# Shaping an antibody Fv against a bacterial DUF433 protein

The target, a bacterial DUF433 domain-containing protein: MTDLRERITVEEGKGGGKPCIRVMRIRVMDILDMMAGGMAPEQILEDFPYLEREDITASLACAALAVNAPAHAIAVTPAA

The starting antibody Fv: VH: QVQLQETGGGLVQPGGSMKISCVTSGFDFSKEGMSWVRQSPGKGLEWVAEISPKRLSFTTYYAPSVKGRFTVSRDDSQNMVYLQMNNLRAEDTGIYYCAQTPVSSLALKYWGQGTTVTVSS VL: DIVLTQTPLTLPVSPGQRATISCRASQSLHEYQFNFLNWYQQKPGQPPKLLVHAASTLASGVPARFSGSGSGTDFTLTIHPVEPEDFATYYCQQVLSYEDTFGGGTKLEIK

Predicted structure:
């Protein structure tokens, strides 16, 4: 089971203060952007041999949490 | 064959500005990071700045000694990397190398011959 | 920041012998089964040349007489046998933190 605190860091001055994979100058959004652009997890792990599959899983879990946070603040827009 | 060539060095007064450039060939520039490293007799080798490739969002990183004064950038259409240096100090004097930084190794794989920057009155 | 201490500062050796150069880090460079330590060779008037990355992976085109070893905080570059063209200064570099640092260098000299 992947614990986000074991793999994801947010540090001032590192990655612009955005969530990063703990040991690397690689942000969670970099992982997500590569996958959205068509890279398979296996290709990412080959290109970045210091990453583990759990880092990809942690990135997805981080994104899922971020998306769910806005979902709890639903704004009702009046129809006309 | 891989080639990297720095240009633009010279003499500049303290507080002045200078932009140095590095033109590259012989590798897929768009896929890899690029770094600036400087060397002086008193300080040895010192990493200065890095800019990631497009797939890592062109993210920039700076040594604490230069952050806020130096700006690294790249032009992938011309295979060039640049270092804009502002508010120069005597301790910025040295030979400035550009180097290719593959995302897979984080090593400084290919180096240019260097350009000398001298900050002196 | 991570401090790298190289020993010795100067290493006299005869061609044909073994040279062993040490790099010690102020904190572990080992994460996720990866060691974030590189080695470079520099001859006077030339830029550094990459020899080893990931502590033990030899860069392309580097002769097999060079090898890197170690993990965590203690790393070694070994040259065996030393050839005349190997007399140069050797630097280690850590890339674990985004504030990369280099060791102070070890000058390999002919004995």
């Amino acid at each position: 089971m992947t614990d986000l605190r074991e793999r994801i860091t947010v540090e001032e001055g590192k990655g612009g203060g955005k969530p990063c994979i703990r040991v690397m100058r690689i942000r969670v959004m970099d992982i997500l952007d590569m996958m959205a652009g068509g890279m398979a997890p296996e290709q990412i792990l080959e290109d970045f041999p210091y990453l583990e599959r759990e880092d990809i899983t942690a990135s997805l879990a981080c994104a899922a949490l971020a998306v769910n946070a806005p979902a709890h603040a639903i704004a009702v827009t009046p129809a006309a | 064959q891989v080639q990297l060539q720095e240009t633009g060095g010279g003499l500049v007064q303290p507080g002045g500005s200078m932009k140095i450039s590095c033109v590259t060939s012989g590798f897929d520039f768009s896929k890899e990071g690029m770094s600036w490293v400087r060397q002086s007799p008193g300080k040895g080798l010192e990493w200065v700045a890095e800019i990631s490739p497009k797939r890592l969002s062109f993210t920039t990183y700076y040594a604490p000694s230069v952050k806020g004064r130096f700006t690294v950038s790249r032009d992938d259409s011309q295979n060039m990397v640049y270092l804009q240096m502002n508010n120069l100090r005597a301790e910025d004097t040295g030979i400035y190398y550009c180097a290719q930084t593959p995302v897979s190794s984080l090593a400084l794989k290919y180096w240019g011959q260097g350009t000398t920057v001298t900050v002196s009155s | 920041d991570i401090v790298l201490t190289q020993t010795p500062l100067t290493l006299p050796v005869s061609p044909g012998q073994r040279a062993t150069i040490s790099c010690r880090a102020s904190q572990s460079l080992h994460e996720y089964q990866f060691n974030f330590l590189n080695w470079y060779q520099q001859k006077p008037g030339q830029p550094p040349k990459l020899l080893v990355h990931a502590a033990s992976t030899l860069a392309s085109g580097v002769p097999a007489r060079f090898s890197g070893s170690g993990s965590g905080t203690d790393f070694t570059l070994t040259i065996h046998p030393v050839e005349p063209e190997d007399f140069a200064t050797y630097y280690c570099q850590q890339v674990l933190s985004y504030e990369d640092t280099f060791g102070g260098g070890t000058k390999l000299e002919i004995k």

The site is mostly loop, with some helical residues. One stretch of the target, R22 to R27, mixes arginines with hydrophobic side chains, and another runs from D47 through F48, P49 and Y50 to E52. Binder residues are marked heavy or light and numbered sequentially along each chain, not by an antibody numbering scheme.

All structures and binding outcomes here are computed, and none is measured. Each variant is built on the current lead, the best design so far, and compared with it.

## Around target Y50 and R25

Does the variant with heavy L106G and light F34E bind the target more tightly than the starting design?

No, predicted binding is far weaker. Heavy L106 in CDR-H3 and light F34 in CDR-L1 both rest against target Y50, and the variant has no reliable placement on the target. Removing one side chain and charging the other probably strips the tyrosine of its nonpolar cover, though the pair does not show which change costs more. The starting design remains the lead.

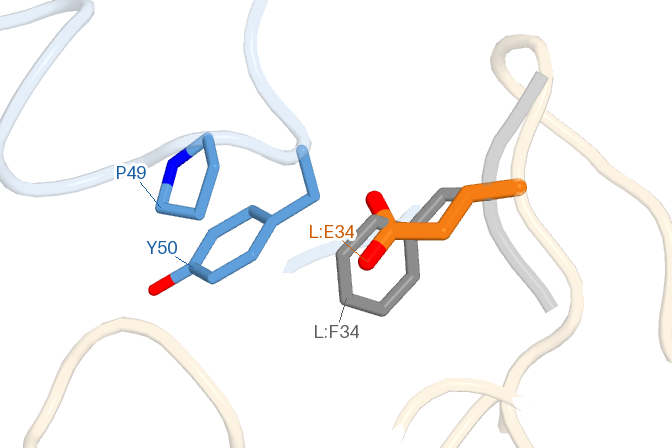
Light F34E near target P49 and Y50, with the variant laid onto the earlier design's pose, the old side chain in gray, the new one in orange and target residues in blue. Each close-up shows one of several predicted models, with close polar atoms joined by dashes; the text counts only contacts that most of the models share.

How do light L96K and Y98N, both in CDR-L3, change binding?

They leave predicted binding about as it is. Light K96 lies against target V23 as the leucine does, presumably using the nonpolar part of its chain. Light Y98 leans on target K14 and R25, while the asparagine keeps the K14 contact and hydrogen bonds to the backbone of target G13. The backbones of light N98 and S97 also bond to target R25. Polar contacts seem to replace ring packing without net gain, and neither change is kept.

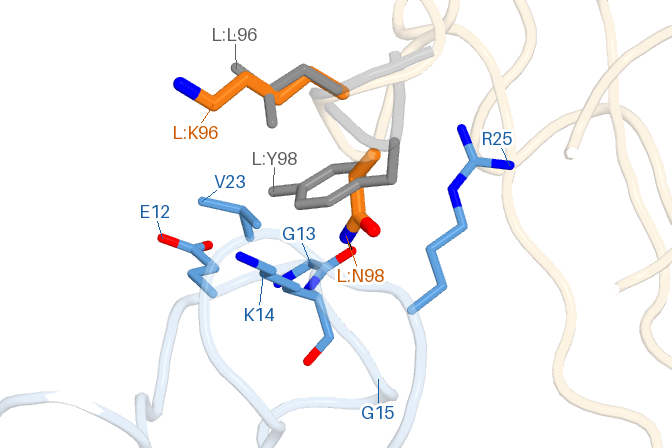
Light Y98N and L96K near target G13, K14, V23 and R25.

Should I expect light F34K to leave binding intact, or change it?

Expect it to change for the worse. The phenylalanine's contact with target Y50 gives way to an uncertain pose. With both this lysine and the earlier glutamate faring poorly, a reasonable inference is that the spot suits a ring better than a charge of either sign. The lead keeps light F34.

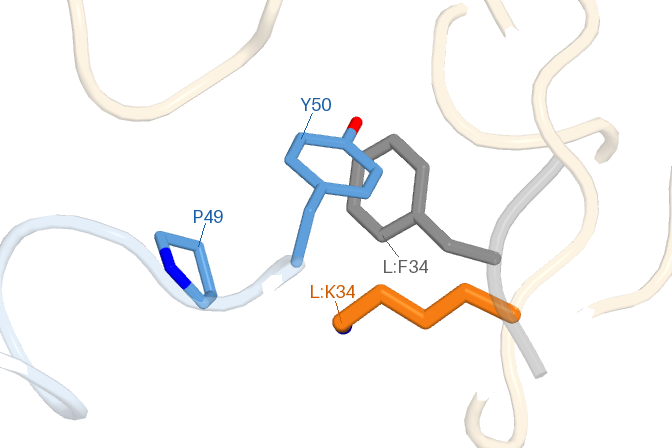
Light F34K beside target P49 and Y50.

## CDR-H2 and the arginine-rich surface

Does the heavy L56Y variant bind more tightly than the current lead?

No, modelled binding is weaker. Heavy L56, in CDR-H2, sits against target D30 and F48. Tyrosine is longer and more rigid and may fit that space poorly, but the variant's pose is too uncertain to show how. The leucine stays.

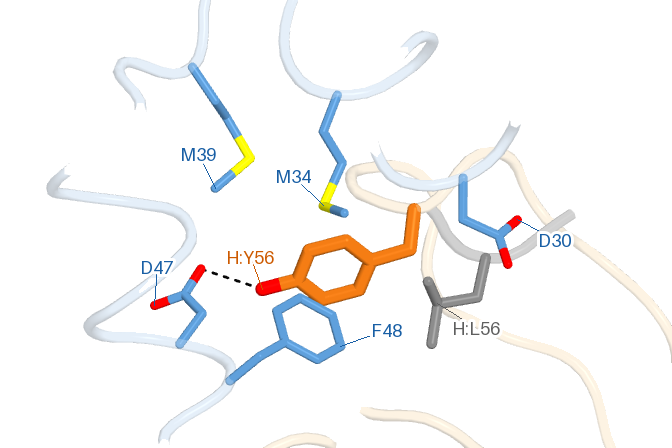
Heavy L56Y among target D30, M34, D47 and F48.

What do heavy T59P and light Y32M do to binding?

They erode predicted binding. Heavy T59 in CDR-H2 only grazes target R27, whereas light Y32 in CDR-L1 lies against target R7, R22 and E52. No dependable pose emerges for the variant. Proline could distort its loop, or methionine could be a poor match for the charged patch, and the two effects cannot be separated. Both changes are dropped.

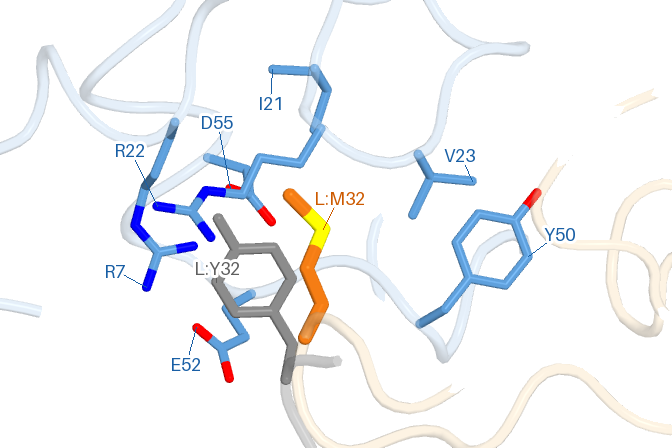
Light Y32M near target R7, R22 and E52.

Is light Y32K expected to preserve binding, or alter it?

It alters predicted binding for the better. The lysine keeps the tyrosine's contacts with target R22 and E52, but brings a positive charge close to target R7, which would ordinarily be unfavorable. Attraction to E52 might compensate, although no salt bridge appears, so the contacts do not really explain the gain. This variant becomes the current lead.

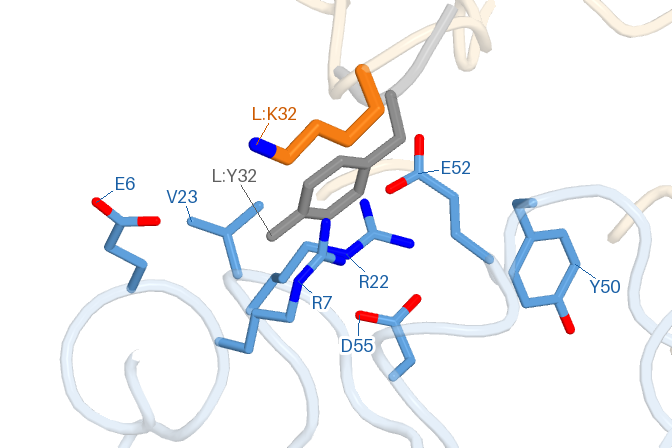
Light Y32K among target R7, R22, E52 and D55.

Do heavy E50H and light L96N together give a tighter binder than the current lead?

No, computed binding is weaker. Heavy E50 in CDR-H2 forms a salt bridge with target R25, while histidine merely rests against that arginine. Light N96 only brushes target V23 and R25, losing the leucine's packing against the valine, and light E31 loses its packing against target R22. The missing charge pair and the thinner nonpolar contact are both plausible causes. The lead is unchanged.

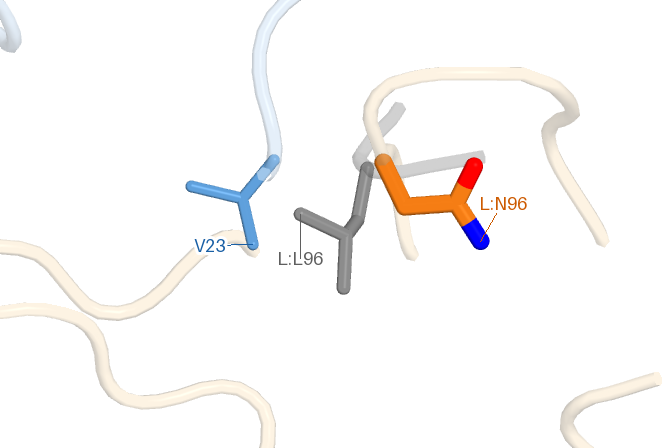
Light L96N beside target V23.

## The loops facing target D47 to E52

How do light E31D and Q33N, both in CDR-L1, affect binding?

They boost predicted binding. In the current lead, light E31 forms a salt bridge with target R22 and touches V23, and the shorter aspartate does both as well. Light Q33 has no lasting target contact, but the asparagine hydrogen bonds to target E52. Shorter side chains may be easier to hold in place, though neither change is tested alone. Both are carried forward.

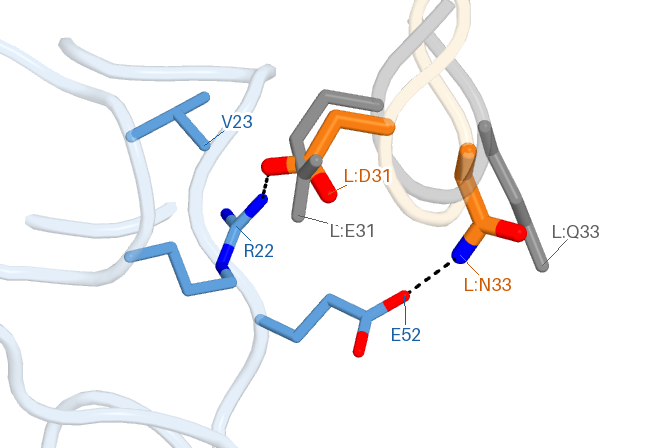
Light E31D and Q33N with target R22, V23 and E52.

Should I expect binding to stay the same with heavy L56G and light F34L?

No, expect it to be far weaker. In the lead, heavy L56 meets target D30 and F48, and light F34 meets target P49 and Y50. The variant cannot be placed with any certainty. Losing a side chain at one position and a flat ring at the other probably undermines the packing around the target's aromatic residues, with each change's share unknown. Neither is kept.

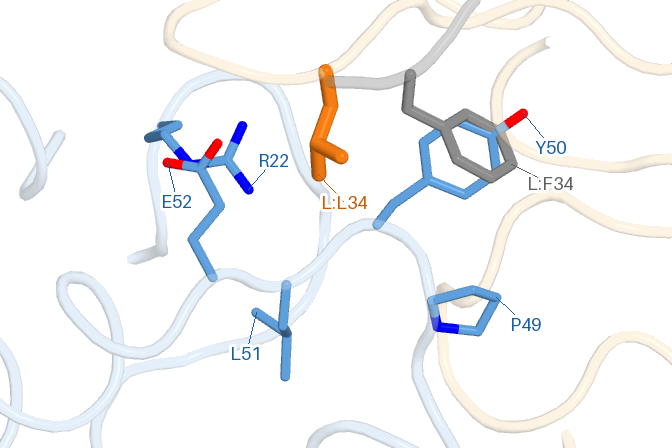
Light F34L near target P49, Y50 and E52.

Does the variant with heavy R55M and L56N, neighbors in CDR-H2, bind more tightly?

No, predicted binding is much weaker. Heavy R55 loses its salt bridge with target D47, and the methionine settles against target M34. Heavy N56 still touches target D30 and bonds to R27 through its own backbone, but gives up F48. Heavy S57 switches its hydrogen bond from target D30 to D33, heavy T59 engages target R27, and light N33 lets go of target E52. The new polar contacts apparently cannot repay the lost salt bridge and nonpolar packing, so the lead stands.

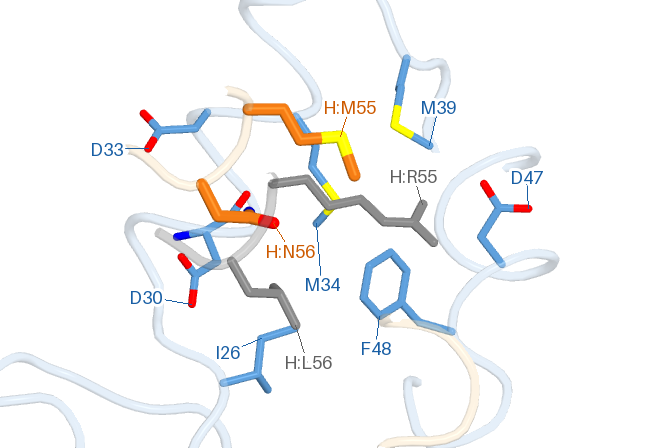
Heavy R55M and L56N near target D30, M34, D47 and F48.

What is the effect of light N33K on binding?

Predicted binding is essentially unchanged. The asparagine's hydrogen bond to target E52 disappears, and the lysine makes only glancing contact with target P49, L51 and E52. That bond therefore seems dispensable, or a loose attraction to the glutamate makes up for it. Light N33 is retained.

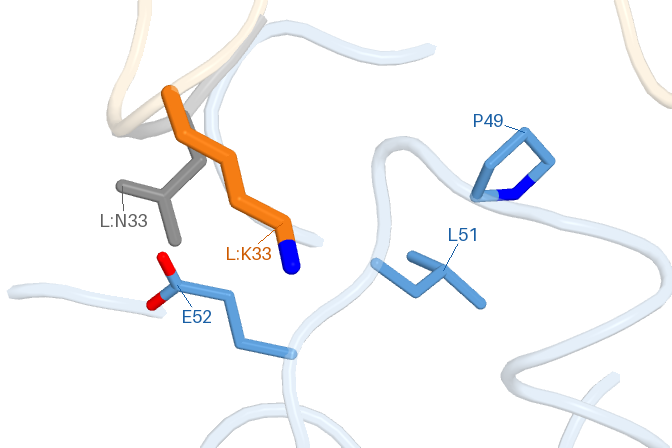
Light N33K near target P49, L51 and E52.

Should I expect heavy L56Y, now made on the current lead, to leave binding intact?

No, expect a large change for the worse. The tyrosine keeps the contact with target F48, reaches M34 and hydrogen bonds to D47. However, it leaves target D30, and neighboring heavy S57 loses its hydrogen bonds to target R27 and D30. The bulkier ring appears to gain its contacts by displacing the loop. Tyrosine has now fared poorly in both backgrounds, and the leucine stays.

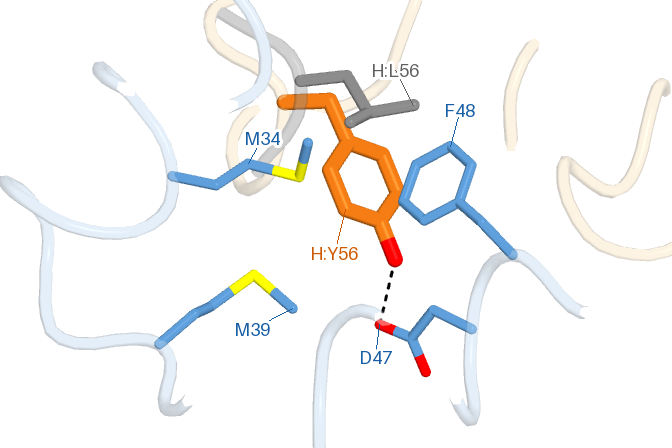
Heavy L56Y with target M34, D47 and F48, shown with the old binder laid onto the new pose.

Does the variant carrying heavy R55N and light L96F bind more tightly than the current lead?

No, modelled binding is weaker. Heavy N55 cannot replace the arginine's salt bridge with target D47 and only skims target D30, M34 and F48. Light F96 meets target V23 as leucine does, while light N33 loses its bond to target E52. Both variants that replace heavy R55 fare poorly, which suggests the salt bridge matters, though each carries a second change. Neither change here is adopted.

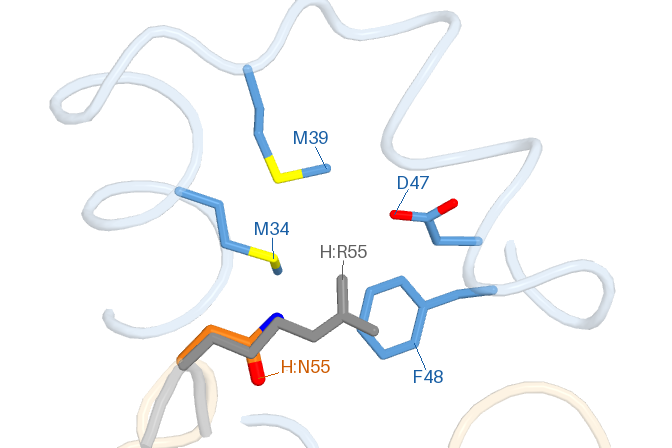
Heavy R55N near target M34, D47 and F48.

How does light F34Y change binding?

It leaves predicted binding much as it is. Tyrosine lies against target P49 and Y50 just as phenylalanine does, and its hydroxyl finds no evident partner. The ring seems to be what counts, and the lead keeps light F34.

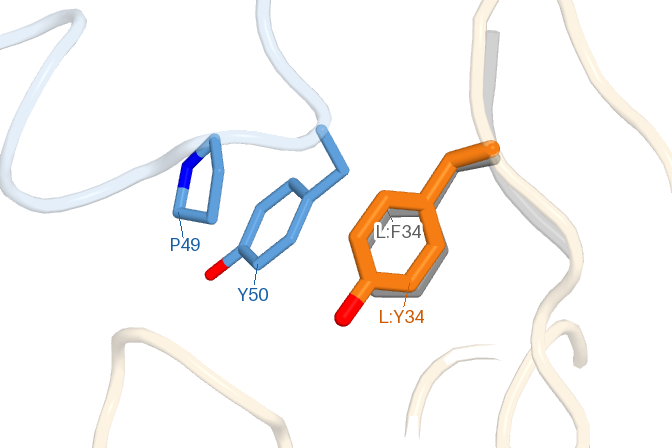
Light F34Y beside target P49 and Y50.

Should I expect light F34W and S97G to leave binding intact, or change it?

Expect a change for the better. Tryptophan offers a broader ring to the same target residues, P49 and Y50. Light S97 in CDR-L3 has no consistent contact, whereas the glycine's backbone hydrogen bonds to the backbone of target V23 and to R25, perhaps because glycine lets the loop bend closer.

Other contacts shift too. Heavy L56 reaches target I26, light K32 rests against target R7, and light N33 trades target E52 for the backbone of P49. Heavy S57 loses its bond to target R27, and heavy Y61 its bond to the backbone of target R25. The gain belongs to the pair of changes, and both enter the lead.

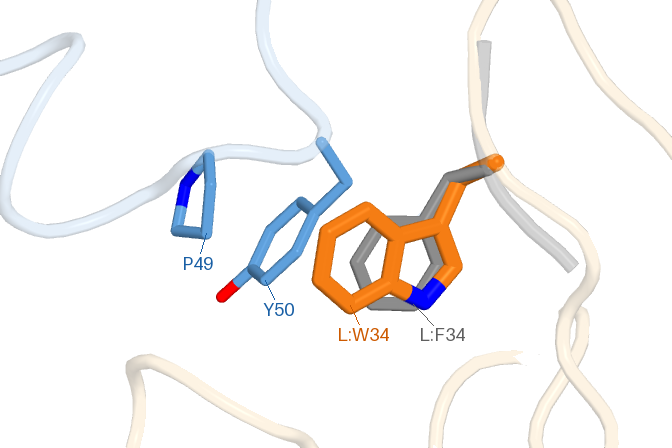
Light F34W beside target P49 and Y50.

Does the heavy V103I variant bind more tightly than the current lead?

No, predicted binding is about the same. Either side chain at this CDR-H3 position rests against target F48, and the backbone bonds to target Y50 in both cases. Elsewhere, heavy K67 gains a hydrogen bond to the backbone of target G13, with no evident benefit. The extra carbon seems tolerated but unneeded, so the valine stays.

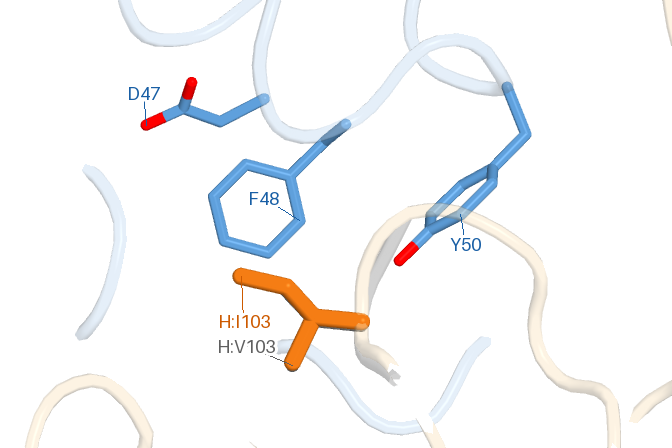
Heavy V103I near target D47, F48 and Y50.

## What this target wants from a binder

The best design overall carries light E31D, Y32K, Q33N, F34W and S97G, with the heavy chain unchanged. It is predicted to bind far better than the start, and its modelled interface is confident.

Its sequence: VH: QVQLQETGGGLVQPGGSMKISCVTSGFDFSKEGMSWVRQSPGKGLEWVAEISPKRLSFTTYYAPSVKGRFTVSRDDSQNMVYLQMNNLRAEDTGIYYCAQTPVSSLALKYWGQGTTVTVSS VL: DIVLTQTPLTLPVSPGQRATISCRASQSLHDKNWNFLNWYQQKPGQPPKLLVHAASTLASGVPARFSGSGSGTDFTLTIHPVEPEDFATYYCQQVLGYEDTFGGGTKLEIK

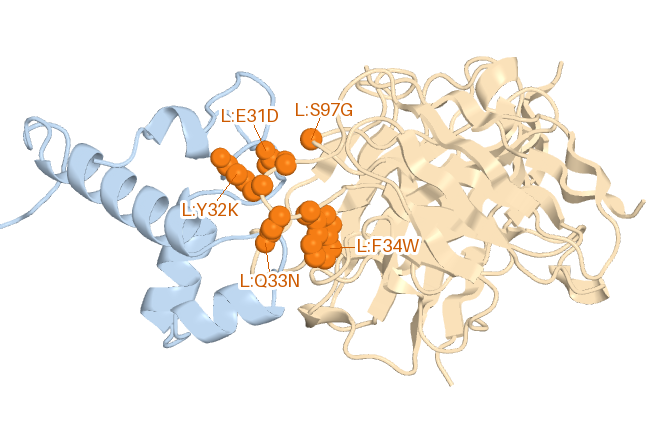
The whole final complex, with the target in pale blue, the binder in pale orange and the side chains that differ from the start as orange spheres.

The predictions favor nonpolar cover for target F48, P49 and Y50. That means an aromatic ring at light 34, supported by light F36 and heavy L106, with valine or isoleucine at heavy 103 and leucine at heavy 56.

They also favor keeping the charge pairs: heavy R55 with target D47, heavy E50 and light D100 with target R25, and an acidic light 31 with target R22. Lysine is preferred to tyrosine at light 32, for reasons the contacts leave unclear. The best design also uses light L96 against target V23 and glycine at light 97 for backbone hydrogen bonds, while light 33 and 98 appear more forgiving.

The clearest things to avoid are lysine at light 34 and tyrosine at heavy 56. Paired changes also argue against removing salt bridges or shrinking the side chains around the target's aromatic residues. In these predictions, new hydrogen bonds do not rescue a variant that gives up its existing fit.